The target was a PilZ domain-containing protein from an unclassified Janthinobacterium, and the sequence used may represent only one of its domains. The binder was a minibinder of 91 residues.

Target sequence: MQSQFYCTSIQDYGNQRLAIVRGAVSAGAVFPGMTLCMGLGDQVDVTFPISAVLDAGELLLDCDDQEGVDMLLAFAVAHEYLAIQA

Starting binder: MKKFQFKFGNGMTINFRSDNPGKNLENIVEIVIEILKEMFPDEMEELEEEIKEEIKEELEEAKDPKELRKTIYSIFRKLFKKKKKRKKKKQ

In silico complex, binder last:
Amino acid sequence: MQSQFYCTSIQDYGNQRLAIVRGAVSAGAVFPGMTLCMGLGDQVDVTFPISAVLDAGELLLDCDDQEGVDMLLAFAVAHEYLAIQA
Amino acid sequence: MKKFQFKFGNGMTINFRSDNPGKNLENIVEIVIEILKEMFPDEMEELEEEIKEEIKEELEEAKDPKELRKTIYSIFRKLFKKKKKRKKKKQ
Repeated sequence: MQSQFYCTSIQDYGNQRLAIVRGAVSAGAVFPGMTLCMGLGDQVDVTFPISAVLDAGELLLDCDDQEGVDMLLAFAVAHEYLAIQA
Repeated sequence: MKKFQFKFGNGMTINFRSDNPGKNLENIVEIVIEILKEMFPDEMEELEEEIKEEIKEELEEAKDPKELRKTIYSIFRKLFKKKKKRKKKKQ
């Protein structure tokens, strides 16, 4: 099952552990444990498990520590439709 | 098509695919370098040739995917460290 999320930005949540994917689900349903896919081209994507779905529809990613957050943000996208896979 | 995955401790996975049927090591090297330049544009200006040679040597010598993977993880860590140092200097 594949869902779609319109991502406006990915940001540091500010607690040295989490990143937040701002935007909204644009197709299908999204639950914690599904995988966010950030395409970088025809042959490369970056995937990350979703830790939580907030009431407003934003996603939390658990990056372990600040270094993990910084590493994820190096690949952050904005204003793109992203696939979400089970 | 061939698929490669690089999993990191923070939960992130970099996945890349090649539709090159294994004809040419240079295609694999070029794909990896293109990814690294997109991810680390400033750092790769300094290190591109060094990293390109390192990957080529590993691909030619490696019969074990684990060794290639170790090399690529090492390259990511080097580039991330350099990016972090560059940000500190710009202040």

The site on the target comprised a strand running from Val44 to Pro49, the loop just before it, an acidic loop around Asp64, and a helix bearing Met71 and Phe75. The binder's second strand paired with the target's strand, while its Phe8, Met12, Met39 and Phe80 met nonpolar side chains. Nothing was measured in a laboratory: every structure and outcome here was computed. Each trial was built on, and compared with, the best design so far, called the template. Swapped residues always belong to the binder.

## Trial 1: Gly9 and Asn10

Arginine in place of Gly9, with proline in place of Asn10, made little difference to predicted binding. Glycine had only grazed the target's Asp64, whereas arginine formed salt bridges with Asp64, Asp65 and Glu67. Proline rested against Asp64 but gave up asparagine's hydrogen bond to the backbone of the target's Gly68. Gain and loss may have cancelled, and the starting design remained the template.

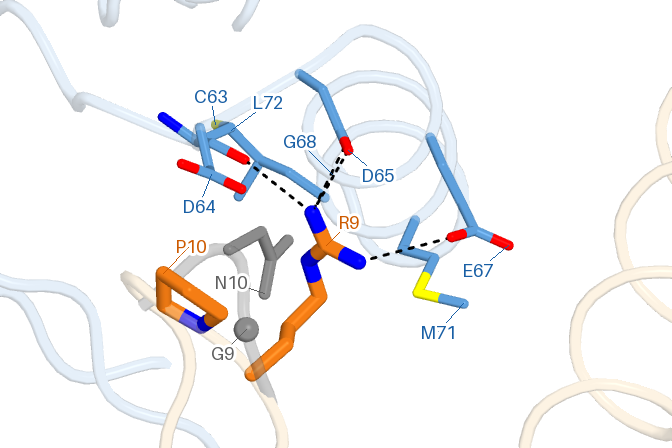
Arg9 and Pro10 near the target's Cys63, Asp64 and Gly68, with old side chains gray, new ones orange and target residues blue. These views use one predicted model apiece and draw its polar contacts as dashes; a bond that most other predictions lack is treated as absent in the text.

## Trial 2: Phe8, Gly9, Arg17 and Asp19

With leucine in place of Phe8, tyrosine in place of Gly9, leucine in place of Arg17 and phenylalanine in place of Asp19, predicted binding weakened sharply. The variant could not be placed reliably, so its contacts were unknown. In the template, Phe8 had leaned on the target's Met71, and Arg17 had formed a salt bridge with Asp45 that leucine cannot make.

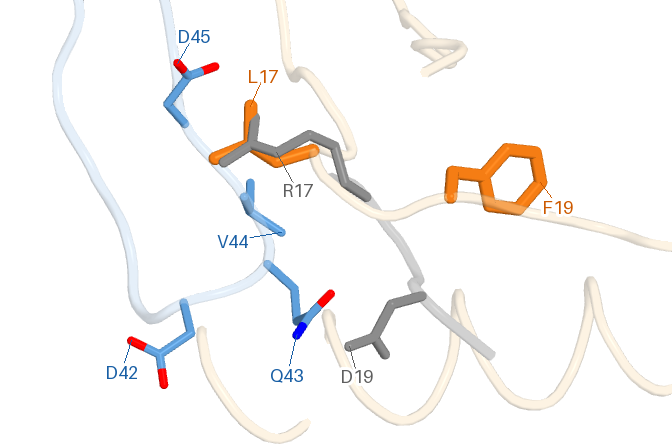
Leu17 and Phe19 with the target's Asp42, Gln43, Val44 and Asp45.

## Trial 3: Thr13 and Phe80

The binder received isoleucine in place of Thr13 and glutamine in place of Phe80, and its computed affinity fell. Ile13 kept the backbone hydrogen bond to the target's Thr47. Gln80 lost the ring's contact with the target's Met71 and only brushed Asp70 and Ala74, so a polar amide may have been a poor cover for this helix. The binder's Asn10 also lost its bond to Gly68.

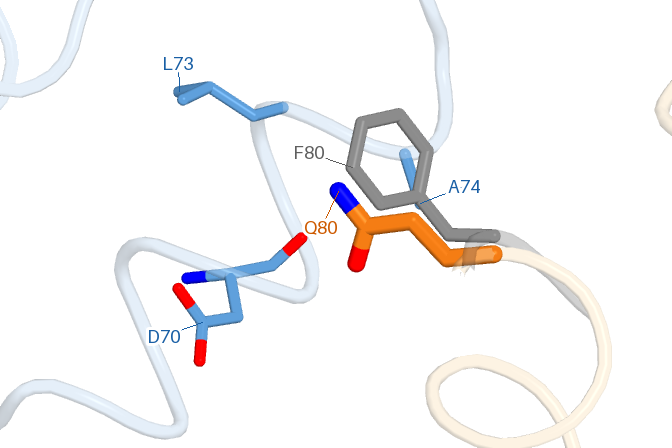
Gln80 by the target's Asp70, Leu73 and Ala74, with the old binder laid onto the new pose.

## Trial 4: Phe6, Gly9, Phe16 and Met39

For the variant with leucine in place of Phe6, arginine in place of Gly9, isoleucine in place of Phe16 and glutamine in place of Met39, binding was predicted to improve. Arg9 formed a salt bridge with the target's Asp64, this time with Asn10 still present. Gln39 lay against the target's Phe75 as methionine had, Ile16 made less contact with Val44 than the ring had, and position 6 stayed clear of the target.

A positive charge beside an acidic loop was a plausible source of the gain, though no swap was isolated. All four were carried forward in the new template.

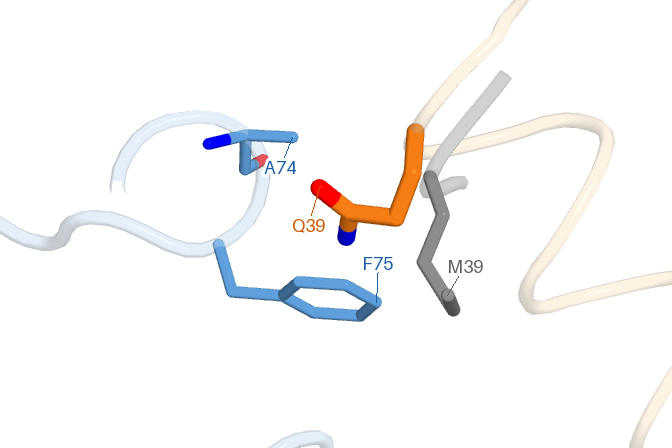
Gln39 beside the target's Ala74 and Phe75.

## Trial 5: Arg9, Asn15, Arg17 and Phe80

Following the introduction of lysine in place of Arg9, tyrosine in place of Asn15, histidine in place of Arg17 and glycine in place of Phe80, the modelled complex was much less stable. Lysine, although positive, lost the salt bridge to the target's Asp64. Tyr15 kept the backbone pairing but traded side-chain hydrogen bonds to the target's Asp45 and Thr47 for simple contact, and glycine left nothing to cover Met71. A new hydrogen bond from His17 to Asp45 apparently could not compensate.

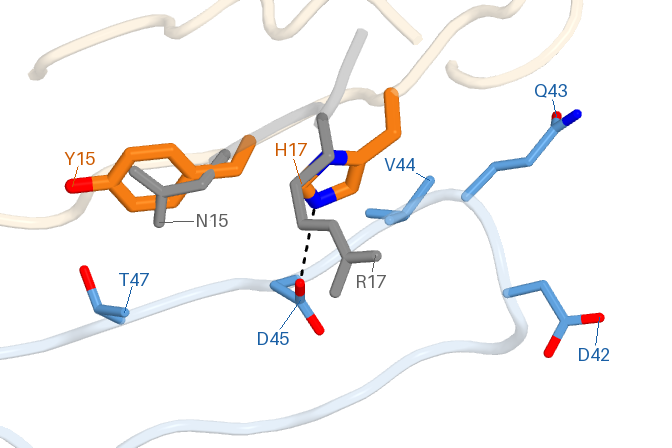
Tyr15 and His17 along the target's Gln43, Asp45 and Thr47.

## Trial 6: Arg9, Asn15, Arg17 and Gln39

Methionine in place of Arg9, leucine in place of Asn15, isoleucine in place of Arg17 and leucine in place of Gln39 left the binder's predicted hold far looser than the template's. No dependable arrangement emerged. All four swaps made polar side chains nonpolar, ruling out the salt bridge to the target's Asp64 and the side-chain bonds to Asp45 and Thr47, which may explain the drop.

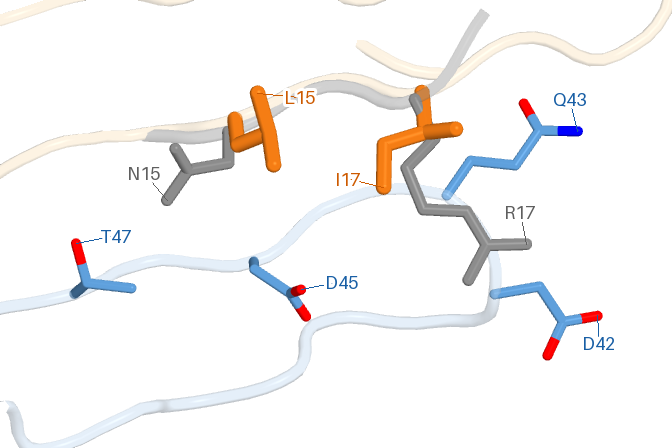
Leu15 and Ile17 with the target's Gln43, Asp45 and Thr47.

## Trial 7: Phe8, Gln39, Leu59 and Pro65

Valine in place of Phe8, methionine in place of Gln39, valine in place of Leu59 and glutamate in place of Pro65 were predicted to impair binding severely. The short valine scarcely reached the target's Met71, while the restored Met39 touched both Ala74 and Phe75. Losing the ring was the clearest cost at the interface. Positions 59 and 65 lay away from the target, but could have affected the binder's fold.

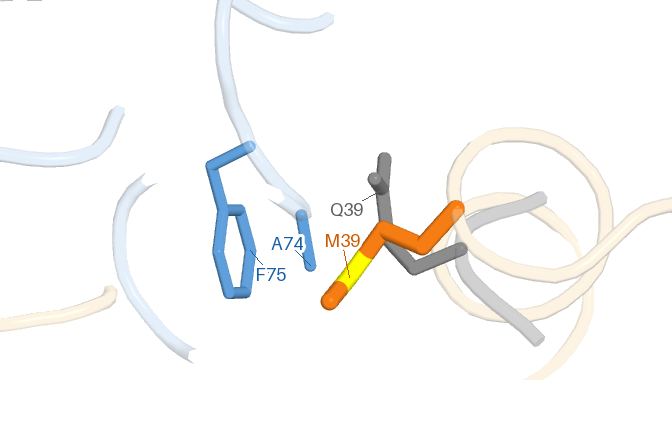
Met39 next to the target's Ala74 and Phe75.

## Trial 8: Lys3, Asn10, Thr13 and Phe80

With serine in place of Lys3, proline in place of Asn10, isoleucine in place of Thr13 and leucine in place of Phe80, computed binding weakened greatly. Pro10 made no lasting contact, where asparagine had met the target's Cys63 and Gly68. Ile13 still paired with the target's Thr47, Leu80 still reached Asp70 and Met71 though not Glu67, and position 3 stayed out of contact. The disengaged loop residue seemed the likeliest cause.

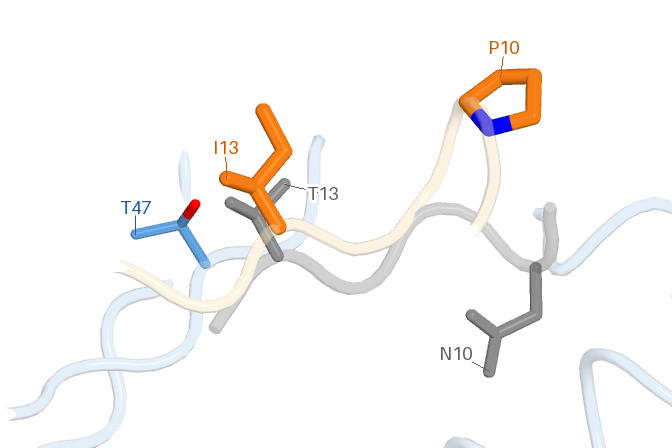
Pro10 and Ile13 with the target's Thr47, the old binder laid onto the new pose.

## Trial 9: Phe4, Phe8, Ile31 and Lys87

The binder was given leucine in place of each of Phe4, Phe8 and Ile31, plus arginine in place of Lys87, and its predicted affinity fell steeply. Leu8 only skimmed the target's Met71, and Leu31 largely withdrew from Gln43. Positions 4 and 87 made no lasting contact, but the binder's unchanged Phe80 also lost Met71. As with valine, a nonpolar side chain at position 8 seemed insufficient without phenylalanine's reach.

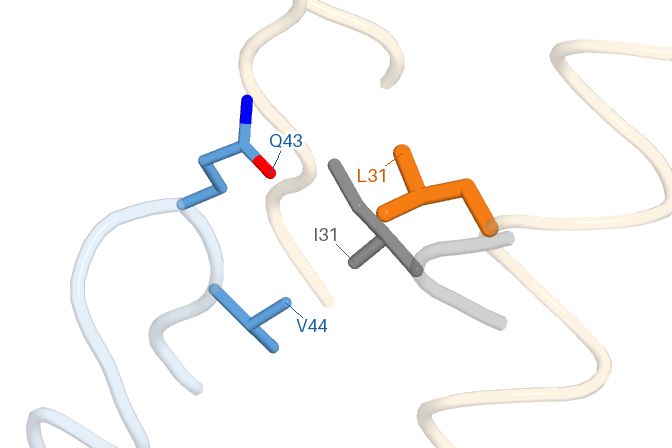
Leu31 near the target's Gln43 and Val44.

## Trial 10: Arg9 and Asn10

For the variant with leucine in place of Arg9 and lysine in place of Asn10, modelled binding deteriorated badly. Its position on the target was too uncertain to read contacts from. Leucine could not form the salt bridge with the target's Asp64, and long, flexible lysine may not have fitted asparagine's spot against Gly68. Moving the positive charge along by one residue seemed no substitute.

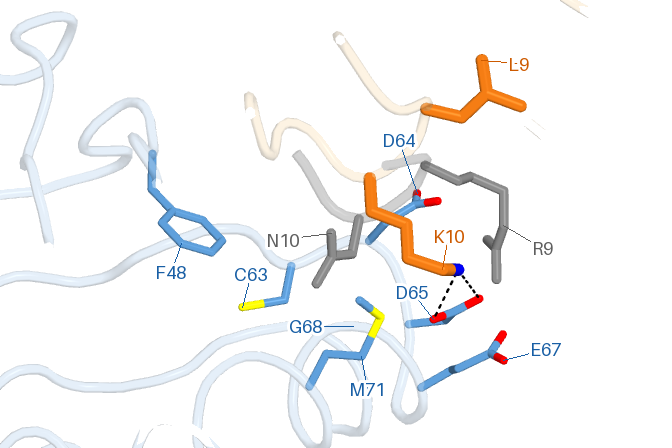
Leu9 and Lys10 with the target's Cys63, Asp64, Asp65 and Gly68.

## Trial 11: Asn10, Ile14, Phe80 and Lys83

After swaps to proline in place of Asn10, valine in place of Ile14, leucine in place of Phe80 and histidine in place of Lys83, the complex was predicted to be far less stable. Pro10 touched the target's Asp64 instead of Cys63 and Gly68, and Val14 met Val46 instead of Phe75. Leu80 kept Met71, while His83 lost a faint contact with Ala74. The binder's Phe8 and Met12 parted from Met71 and Leu72 respectively, suggesting a looser fit along the target's helix.

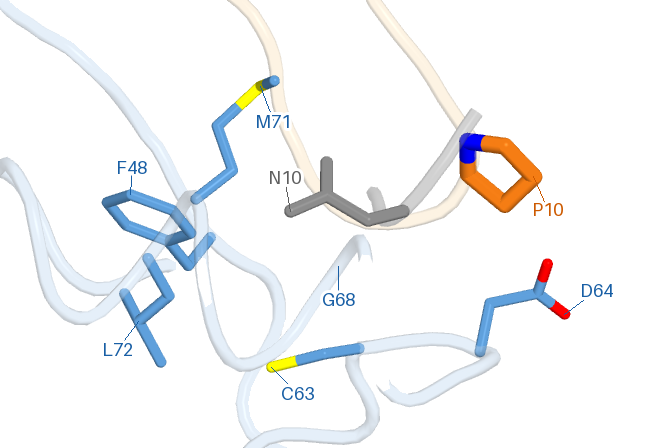
Pro10 among the target's Cys63, Asp64, Gly68 and Met71.

## Trial 12: Asn10, Ile14, Lys83 and Lys84

Aspartate in place of Asn10, asparagine in place of Ile14, glutamate in place of Lys83 and arginine in place of Lys84 left the expected grip much looser. The modelling gave no trustworthy complex. The swaps added negative charge toward an already acidic site and put a polar amide where isoleucine had met the target's Phe75, and either could have been costly.

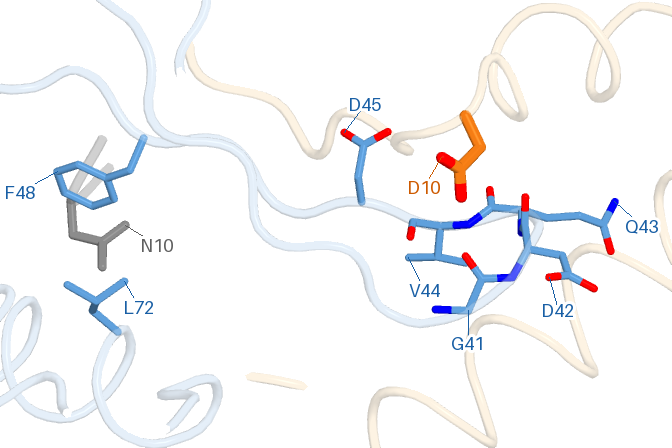
Asp10 with the target's Phe48, Leu72 and Gly41 to Asp45, the variant laid onto the earlier design's pose.

## Trial 13: Ile35 and Phe80

Valine in place of Ile35, with leucine in place of Phe80, was predicted to improve binding. Val35 retained the contacts with the target's Val44 and Phe75, and Leu80 kept Asp70 and Met71 while releasing Glu67. The binder's Phe76 now reached Met71 and Phe75, and its Phe40 reached Ala74. Slightly smaller nonpolar side chains may have let these neighbours settle closer.

Both swaps entered the template. Leu80 had also appeared in trials 8 and 11, a reminder that a variant's fate does not judge each of its swaps.

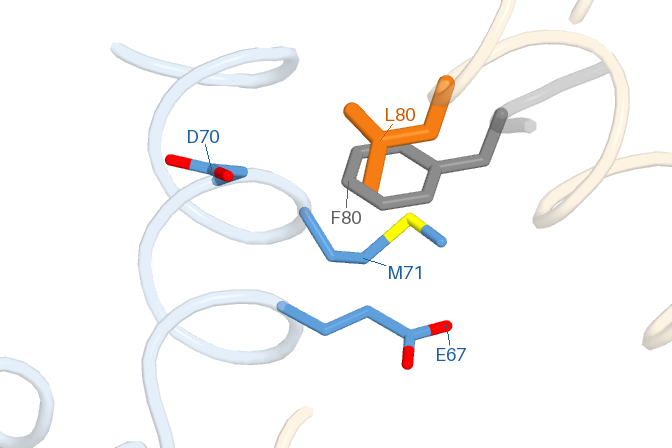
Leu80 against the target's Glu67, Asp70 and Met71.

## Trial 14: Phe8, Met12, Thr13 and Ile16

With isoleucine in place of Phe8, tryptophan in place of Met12, tyrosine in place of Thr13 and histidine in place of Ile16, predicted binding weakened drastically. No convincing placement was found. Flexible Met12 had nestled among the target's Val46, Phe48, Met71, Leu72 and Phe75, where a rigid tryptophan may not have fitted. The ring at position 8 was also gone.

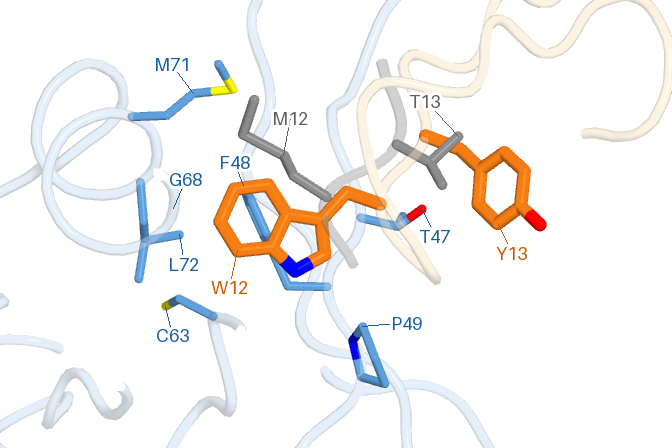
Trp12 and Tyr13 with the target's Thr47, Phe48, Met71 and Leu72.

## Trial 15: Arg9, Arg17, Phe40 and Leu80

The binder took asparagine in place of Arg9, alanine in place of Arg17, tyrosine in place of Phe40 and valine in place of Leu80, and its computed affinity dropped sharply. Neutral Asn9 lost the salt bridges to the target's Asp64 and Asp65. Ala17 preserved the pairing with Gln43, Tyr40 shifted from Ala74 to Phe75, and Val80 still met Met71. The binder's Asn10 lost its bond to Gly68 and its Phe8 left Met71, pointing to trouble around the loop.

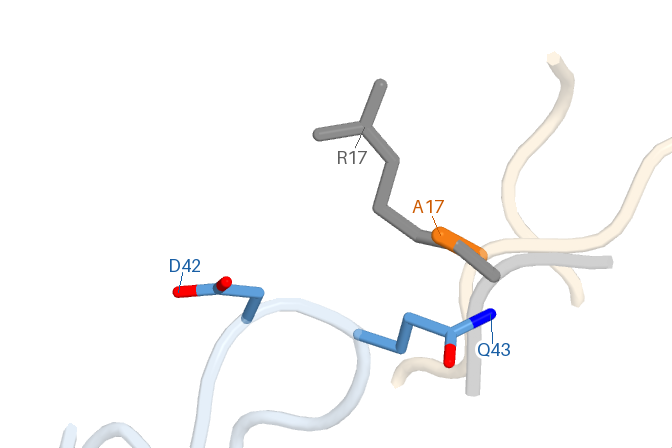
Ala17 beside the target's Asp42 and Gln43.

## Trial 16: Asn10 and Ile14

For the variant with proline in place of Asn10 and valine in place of Ile14, binding was expected to deteriorate markedly. As in trial 11, proline lost the bond to the target's Gly68, valine moved from Phe75 to Val46, and the binder's Phe8 left Met71. Arg9 gained a salt bridge with the target's Glu67, to no apparent avail. Because Pro10 had been tolerated in trial 1, the blame may lie with Val14, the combination or the changed template.

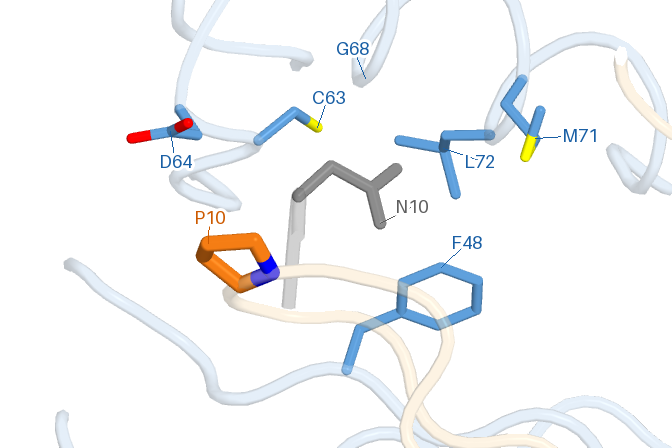
Pro10 near the target's Phe48, Cys63, Asp64 and Gly68.

## The resulting design

The best design came from trial 13 and carried Leu6, Arg9, Ile16, Val35, Gln39 and Leu80. It was predicted to bind far better than the starting design, with a confidently modelled interface.

Final binder: MKKFQLKFRNGMTINIRSDNPGKNLENIVEIVIEVLKEQFPDEMEELEEEIKEEIKEELEEAKDPKELRKTIYSIFRKLLKKKKKRKKKKQ

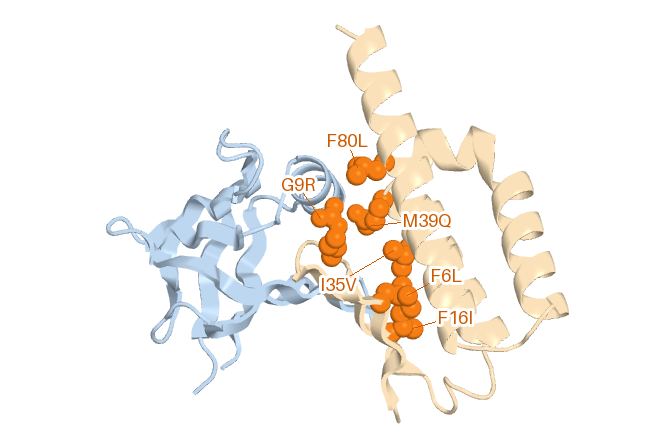
The whole final complex, with the target pale blue, the binder pale orange and side chains that differ from the start as orange spheres.

## What this target wants

The predictions favored a binder strand paired with the target's Gln43, Asp45 and Thr47 through positions 17, 15 and 13, with the small polar Asn15 adding side-chain hydrogen bonds. In the adjoining loop, they favored Arg9 facing the target's Asp64 and Asp65, and Asn10 bonding to the backbone of Gly68. The binder's Arg77 and Lys84 supplied further positive charge opposite Glu67 and Asp70.

Around the target's Met71 and Phe75, the predictions favored closely fitted nonpolar side chains: a ring at position 8, flexible methionine at 12, isoleucine at 14, and valine at 35 together with leucine at 80, supported by Phe76.

They disfavored variants that shrank Phe8, enlarged Met12, replaced Arg9, Ile14, Asn15 or Arg17, put a charge at position 10, or made position 80 polar or tiny. Since every trial combined swaps, these were patterns across variants rather than isolated effects.